The target is a dUTPase-like domain-containing protein.

Target sequence: MIIGPKKLLQLVKKVNLVEDLSERELTNPEGAGFDLRLGELYKLQGGKAFLGEFERETPGLKLIKTYEKGKRKEVVIKPGDFYIATTIEKVNTPLDITINFKPRTTTFRSGLFLRTGNVAPGYKGKLSFALKNEGPMPVTLEMGCRIVHAQFEWVDGGGSQYRGQWQHGRVTTKKREKQI

Starting minibinder: QLNYSPDDQFFLRLLGRVFREERKQGKNADDPAYLKENFDLLMSVGYTKEEAKQIFYDEFLKQ

The two are predicted to dock like this:
Amino acid sequence: MIIGPKKLLQLVKKVNLVEDLSERELTNPEGAGFDLRLGELYKLQGGKAFLGEFERETPGLKLIKTYEKGKRKEVVIKPGDFYIATTIEKVNTPLDITINFKPRTTTFRSGLFLRTGNVAPGYKGKLSFALKNEGPMPVTLEMGCRIVHAQFEWVDGGGSQYRGQWQHGRVTTKKREKQI
Amino acid sequence: QLNYSPDDQFFLRLLGRVFREERKQGKNADDPAYLKENFDLLMSVGYTKEEAKQIFYDEFLKQ
């Protein structure tokens, strides 16, 4: 079941469900979740990728741009460009809740495609996602724009504690590592 | 006992666990201001005062 905004706002207050939520979301969230804002953009740089049965490795990342309150910062996403992005907001996901997040409709109407993952119960940190310009036109993103919408769902019977190695908003492995 | 919707059951169970955890970390369950905070929270999402009392007994004070 998707959790409605009244209960979500109480969970923000009571269990710090989402940190650094915008004033807009704190005062007047729309729909059945929160819009989250673009916090960081990274390019893939160096290394290689390996997705093995017992080990994994992801490429290095170079930080390109970071949101800074009170400063207008923009990034032009050229056709074919690929980035790893993070939200401004951090989540503190209880064992009873899982999170799914999707692009806002404006994002995909611009030609940007986002690839999002599930947020496991017990995950704490910023949310990360891939974005790529699949359209024919350059897309300008302002840092701090609302870019994804997060919905929060109860897990019937409770969830299993996230044991993954991306905890606390980790964005790359840097080296080959054993996966849990 | 009150017959809560599935959504309310998940929400109230979570709040009850947080309340019990806060007590273990030194919050005084007998402190009127702390109790008022929890009752005000329940009423802010639409429960009546009578419902909040029953919820507190059924879910918050659970062993």

All structures and effects on binding described here are computed, not measured.

The first step makes the changes D8G, R17E, E22H and L41F. In the starting binder, Asp8, Arg17 and Glu22 form salt bridges with the target's Lys7, Asp96 and Lys14, respectively, while Leu41 rests against its Gln10 and Lys14. The variant ranks far lower, so the starting design remains the parent, the design on which the next changes are made. No reliable pose emerges, but removing three complementary charges and placing a glutamate near target Asp96 are likely costs.

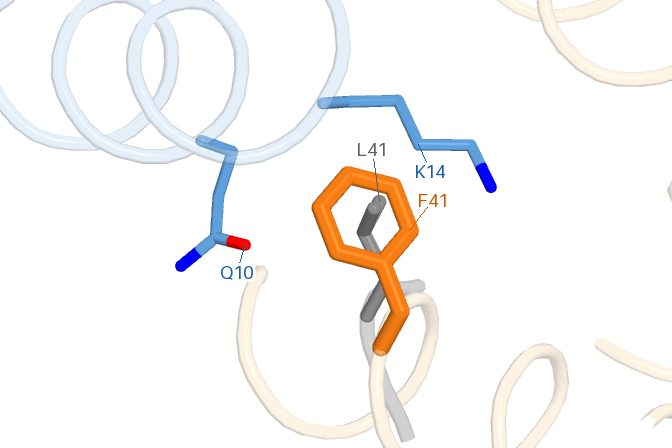
L41F is overlaid on the parent's pose near target Gln10 and Lys14, with the old side chain gray, the new one orange and target residues blue. Here and below, any dashes link polar atoms that lie close in one sampled model; only those that persist from model to model count as bonds in the text.

The next step pairs D7V with S44T. Binder Asp7, on the first helix, touches target Met1, pairs with Lys7 and hydrogen-bonds to Trp154; binder Ser44, on the second, hydrogen-bonds to target Gln10. The pair is predicted to weaken binding and is dropped. The new contacts are uncertain, though a valine side chain can supply neither of the aspartate's polar interactions.

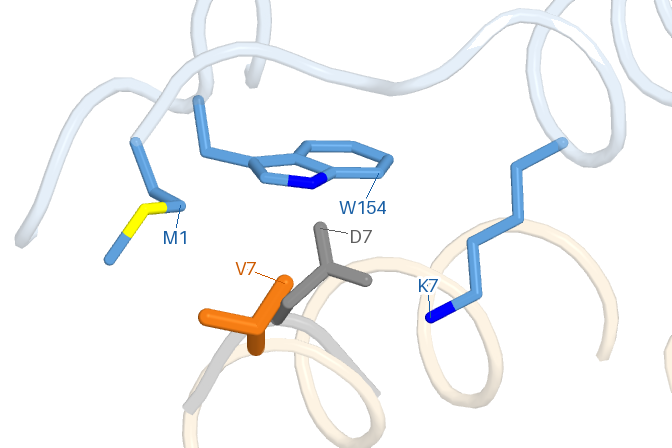
D7V is shown with target Met1, Lys7 and Trp154.

R17A, E22D and L41Y alter the binder's salt bridges to target Asp96 and Lys14 and its packing against Gln10 and Lys14. Predicted binding is much worse, and the parent stays. The variant cannot be placed with confidence. Alanine has no charge to offer, and the shorter aspartate may struggle to reach the lysine.

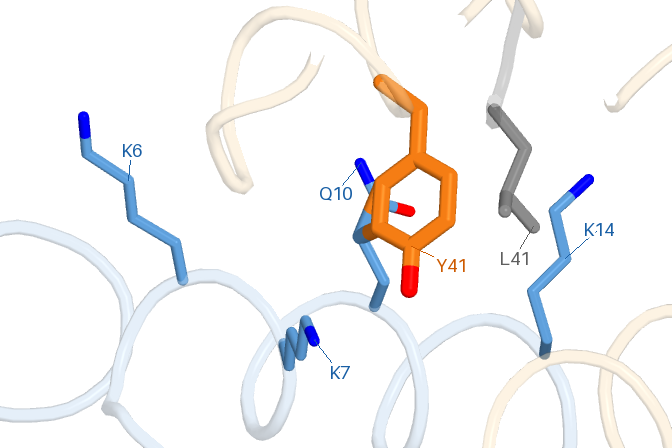
L41Y appears beside target Lys6, Lys7, Gln10 and Lys14.

F11D comes with R17K and V45L. Binder Phe11 lies against target Lys7, Leu11 and Trp154, Arg17 pairs with target Asp96, and Val45 meets target Lys6, Lys7 and Gln10. The modelled interface deteriorates sharply, and the set is discarded. With no dependable pose, one plausible explanation is the cost of stripping water from a carboxylate to put it against leucine and tryptophan.

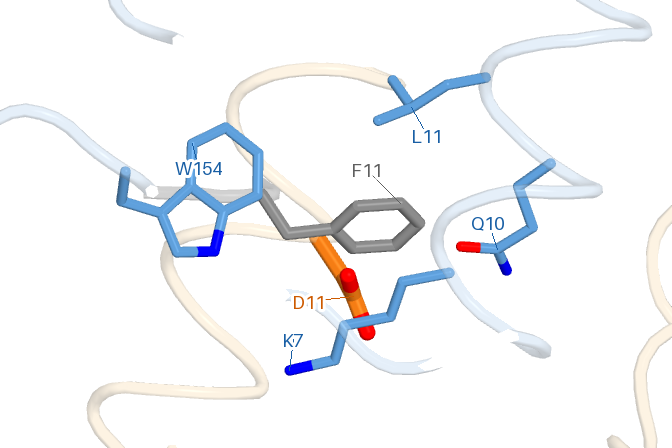
F11D is drawn among target Lys7, Gln10, Leu11 and Trp154.

The fifth step combines R17K, Q25N, L41F and A52D. The binder's Arg17 and Leu41 engage target Asp96 and the Gln10–Lys14 surface, whereas its Gln25 and Ala52 make no lasting contact. This variant ranks far below the parent and is set aside. Its placement is unresolved; lysine may replace arginine's broad charged group poorly, or aspartate may disturb the binder's third helix.

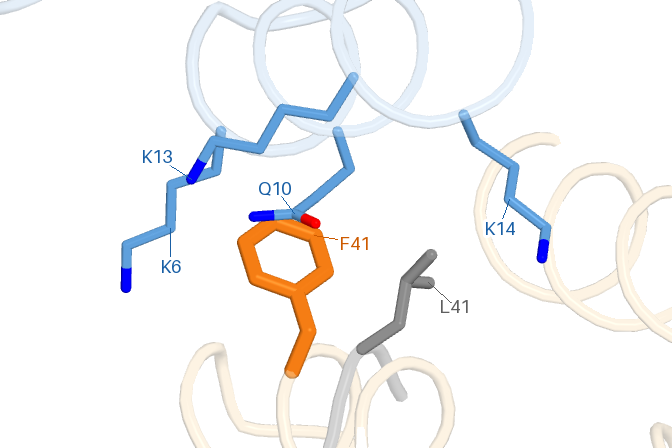
L41F is overlaid on the parent's pose with target Lys6, Gln10, Lys13 and Lys14.

D7W and F11M replace two binder residues, a helical turn apart, that both contact target Lys7 and Trp154. Together they are predicted to impair binding severely, and neither is kept. No convincing complex is obtained. Losing both a charge partner for the lysine and an aromatic partner for the tryptophan could account for this.

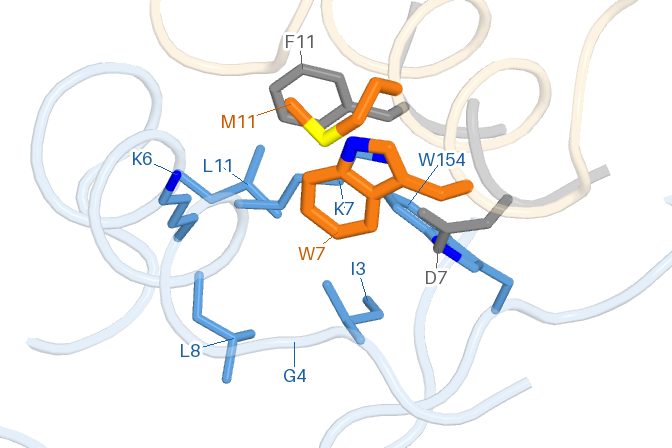
D7W and F11M are overlaid on the parent's pose near target Lys7, Leu11 and Trp154.

F10M, L41F and S44A follow. Binder Phe10 covers target Met1, Trp154, Val155 and Asp156, Leu41 lies on target Gln10 and Lys14, and Ser44 hydrogen-bonds to that glutamine. The variant is predicted to bind better and becomes the parent. Its Met10 keeps only the tryptophan contact, Phe41 retains the leucine's partners, and Ala44 grazes target Lys6 and Gln10. Elsewhere, binder Leu14 gains contact with target Asp96, and Phe19 with target Lys14. The first helix may be settling more favorably, though no single change can take the credit.

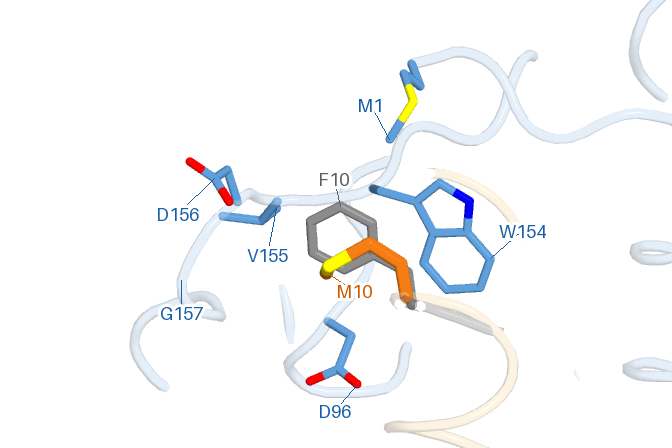
F10M is shown with target Met1, Asp96 and Trp154 through Gly157.

The eighth step introduces F11W, L14V, F19D and A44S. Binder Phe11 contacts target Lys7, Leu11 and Trp154, and Leu14 nestles among target Leu11, Pro94, Asp96, Ile97 and Trp154. Binder Phe19 leans on target Lys14, while Ala44 skims target Lys6 and Gln10. The result ranks far lower and is abandoned. The geometry is uncertain, but enlarging one central side chain while shrinking its neighbor may spoil their fit.

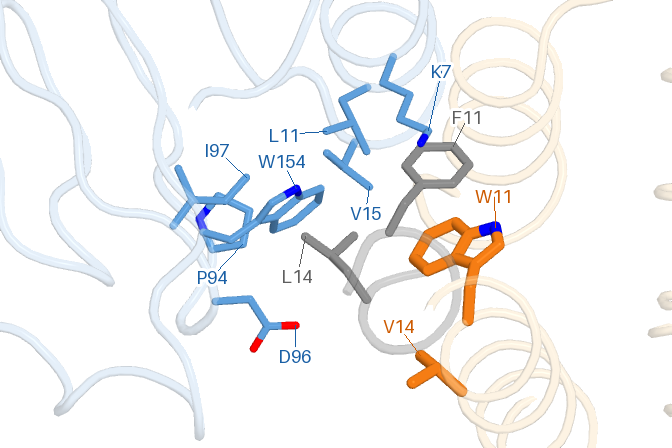
L14V and F11W are overlaid on the parent's pose near target Lys7, Leu11, Pro94, Ile97 and Trp154.

R13K, L15K, F19V and F41Y come next. Binder Arg13 brushes target Asp96, Gly157 and Gly158; the other three residues touch target Lys14, Leu15 only lightly, and Phe41 also meets target Gln10. The changes are predicted to weaken binding greatly, leaving the parent in place. No pose is trustworthy, but adding positive charge while removing nonpolar cover probably suits the target lysine poorly.

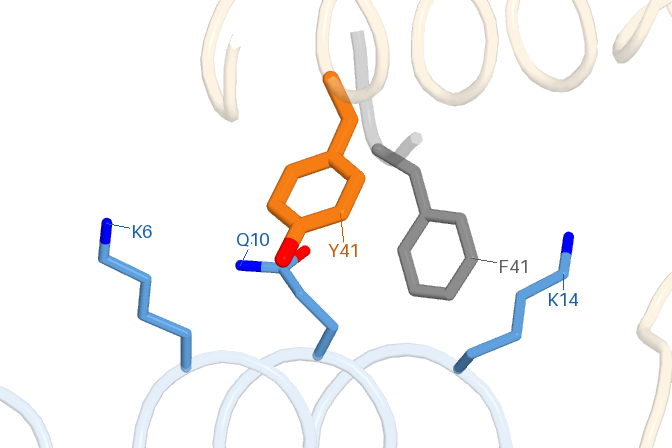
F41Y is overlaid on the parent's pose beside target Lys6, Gln10 and Lys14.

L14F is tried with L15F, E22D and E37Q. Binder Leu14 occupies the patch around target Pro94 and Trp154, and Glu22 pairs with target Lys14, which binder Leu15 and Glu37 only just reach. The modelled interface deteriorates badly, and nothing carries forward. In the absence of a firm pose, crowding by two new rings and a shortened acidic side chain are possible causes.

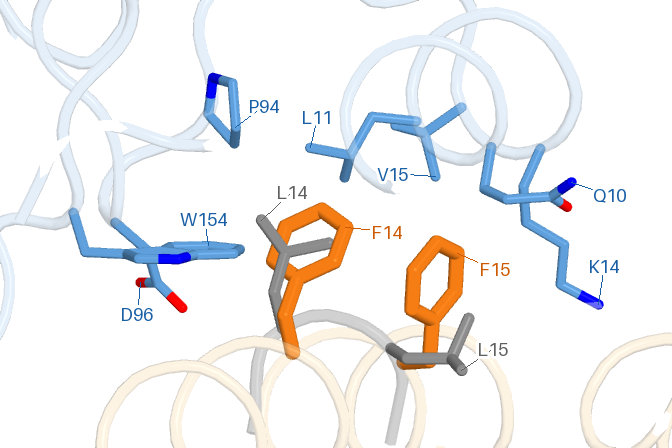
L14F and L15F appear with target residues including Leu11, Lys14, Pro94 and Trp154.

M10I, N38V and V45I act on three contacts: binder Met10 with target Trp154, the hydrogen bond from Asn38 to target Lys14, and Val45 with target Lys7 and Gln10. The variant is predicted to bind far worse and is rejected. Its contacts cannot be assigned, although valine lacks asparagine's hydrogen-bonding amide, and added branching near the backbone may strain the helices.

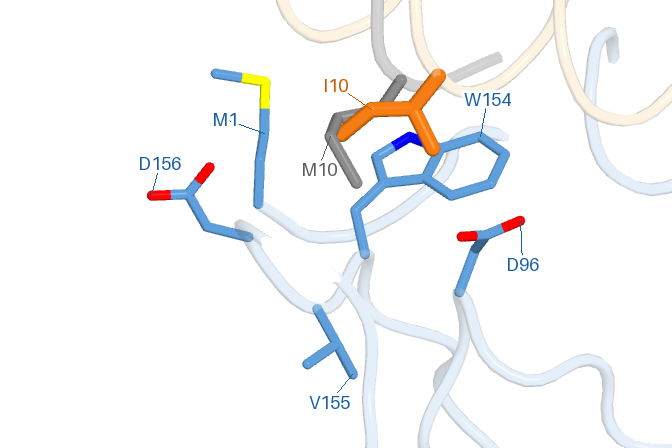
M10I is drawn with target Met1, Asp96, Trp154, Val155 and Asp156.

The twelfth step makes A29H and F41I. Binder Ala29 sits in a loop without steady target contact, and Phe41 rests on target Gln10 and Lys14. This design ranks higher and takes over as parent. Its His29 also lacks steady contact, while Ile41 keeps the same partners. Binder Glu37 gains a salt bridge to target Lys14 as Phe19 loses touch with it, and Val45 reaches target Lys6. A smaller residue at position 41 may let the second helix sit closer, though the loop change could contribute.

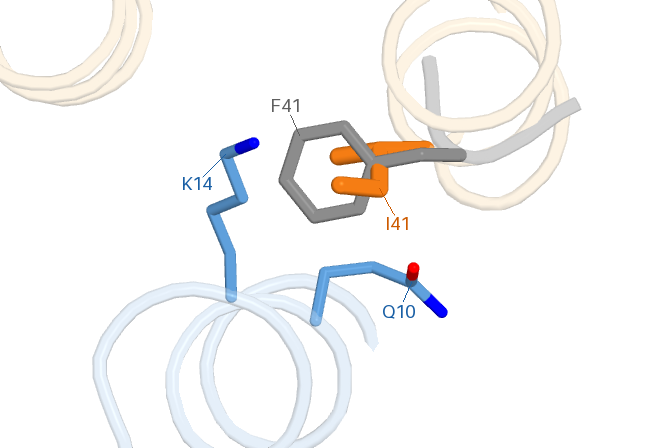
F41I is shown against target Gln10 and Lys14.

L14M, E22K and N38D are then applied. In this parent, Leu14 contacts target Pro94, Asp96 and Trp154, while Glu22 and Asn38 hold target Lys14 through a salt bridge and a hydrogen bond. The combination is predicted to impair binding and is not retained. Binder Met14 adds target Leu11 and Ile97, and Asp38 pairs with target Lys14, but Lys22 puts a positive charge beside that same lysine. Binder Val18 and Val45 lose target Lys14 and Lys6, respectively. Repulsion plausibly outweighs the gains.

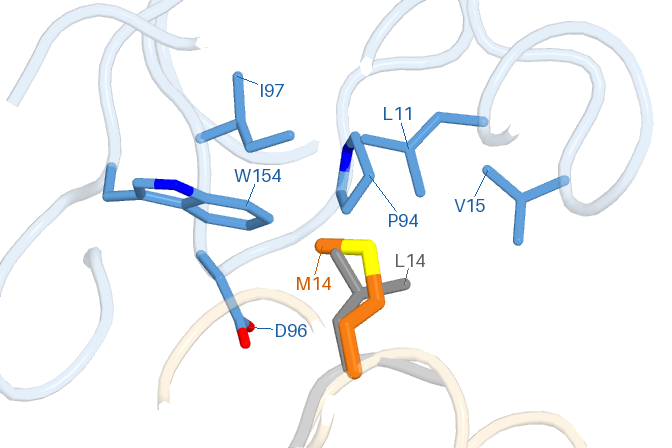
L14M appears among target Leu11, Val15, Pro94, Asp96, Ile97 and Trp154.

D8E and Y34D change a binder aspartate paired with target Lys7 and a tyrosine at the fringe of target Lys14. The variant ranks lower, so the parent stands. Its Glu8 scarcely meets the target's Lys7, and its Asp34 has no persistent contact. The lost salt bridge suggests that side-chain length matters as well as charge.

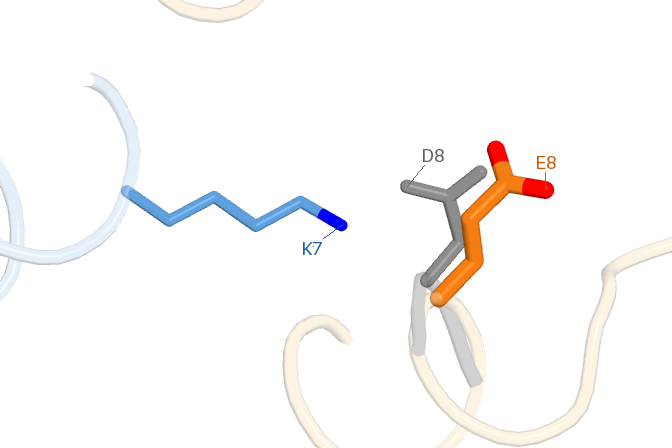
D8E is drawn beside target Lys7.

The fifteenth step brings D7E, L14F, D30S and A52L. Binder Asp7 engages target Met1, Lys7 and Trp154, and Leu14 meets target Pro94, Asp96 and Trp154; the other two residues have no regular target partners. Predicted binding weakens greatly, and all four changes are dropped. Binder Glu7 keeps the salt bridge but loses the hydrogen bond to the tryptophan. Binder Phe14 spreads onto target Leu11 and Val15, and Phe19 replaces Leu15 against target Lys14. The missing bond or the ring's bulk may cost more than the wider contact returns.

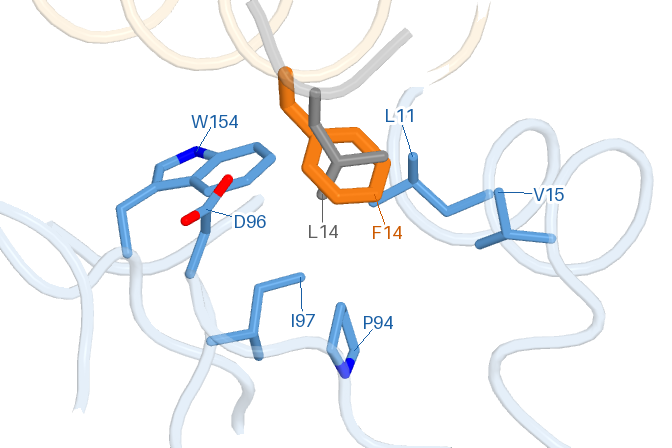
L14F is shown with target Leu11, Val15, Pro94, Asp96, Ile97 and Trp154.

D7Q, M10L and E22Q replace two binder acids paired with target Lys7 and Lys14, plus the methionine on target Trp154. The variant ranks far lower and goes no further. Its Leu10 still meets the tryptophan, but Gln7 touches only target Met1, Gln22 offers target Lys14 just a hydrogen bond, and Val45 loses target Lys6 and Gln10. Neutral amides appear to be poor substitutes for carboxylates here.

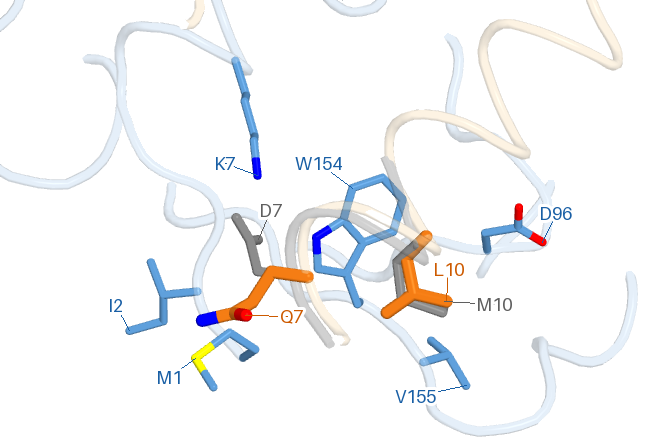
D7Q and M10L appear with target residues including Met1, Lys7 and Trp154.

F11M, L14Y, R17H and V45E span the interface. Binder Phe11 and Leu14 share target Trp154, Arg17 pairs with target Asp96, and Val45 lies along target Lys6, Lys7 and Gln10. The design is predicted to bind much worse, and the parent is kept. No clear pose is available to separate disrupted nonpolar packing from the probable loss of a salt bridge.

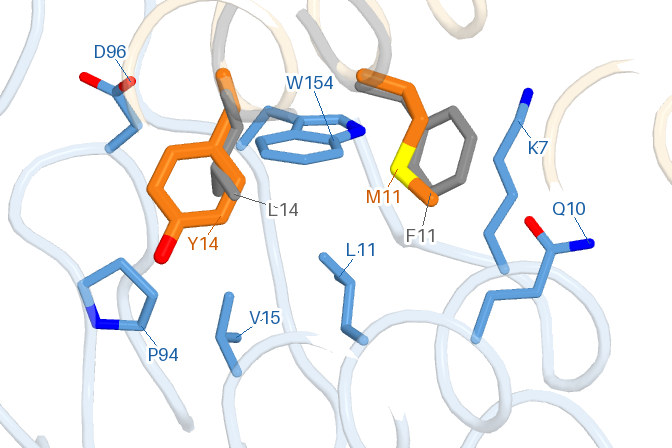
L14Y and F11M are drawn near target Lys7, Leu11, Pro94, Asp96 and Trp154.

The next step combines P6E, L15I, F39L and A44D. Binder Pro6, Leu15 and Ala44 contact target Met1, Lys14 and Gln10, respectively, while Phe39 has no stable target partner. The modelled interface improves, and the changes are kept. Binder Ile15 and Asp44 preserve their contacts, Glu6 only grazes target Met1, Phe19 regains target Lys14, and Val45 loses target Lys6. These contacts do not explain the gain, although added negative charge may complement the lysine-rich target helix.

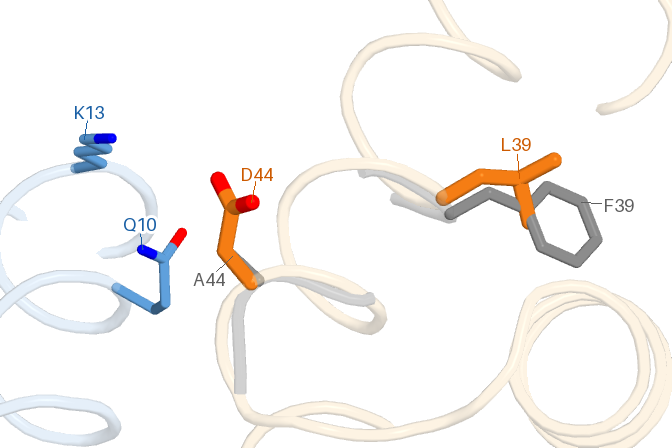
A44D and F39L are shown with target Gln10 and Lys13.

This design is the best overall and ranks far above the start, with a confidently predicted interface. It carries P6E, F10M, L15I, A29H, F39L, L41I and S44D.

Final sequence: QLNYSEDDQMFLRLIGRVFREERKQGKNHDDPAYLKENLDILMDVGYTKEEAKQIFYDEFLKQ

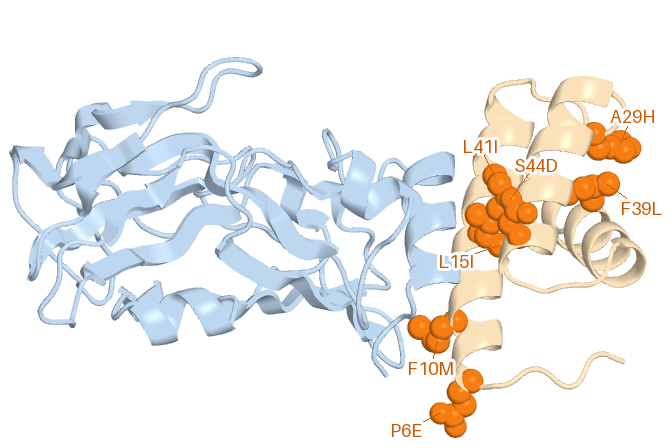
The whole final complex has the target in pale blue, the binder in pale orange and side chains that differ from the start as orange spheres.

Because the changes come in groups, preferences at single positions remain inferences. The predictions favor a closely fitted nonpolar center, with binder Phe11 and Leu14 on the target surface formed by Leu11, Pro94, Ile97 and Trp154, flanked by binder Met10 and Val18. Around it they favor complementary charges of suitable reach: binder Asp7 and Asp8 for target Lys7, binder Arg13 and Arg17 for target Asp96, and binder Glu22 and Glu37, helped by a hydrogen bond from Asn38, for target Lys14.

There is more freedom at binder position 41, where leucine, phenylalanine and isoleucine all pack against target Gln10 and Lys14, and at position 44, which accepts serine, alanine or aspartate. The predictions argue against replacing the binder's Phe11, Leu14 or Arg17, neutralizing or resizing its acids at positions 7, 8 and 22, and bringing positive charge close to the target's Lys14.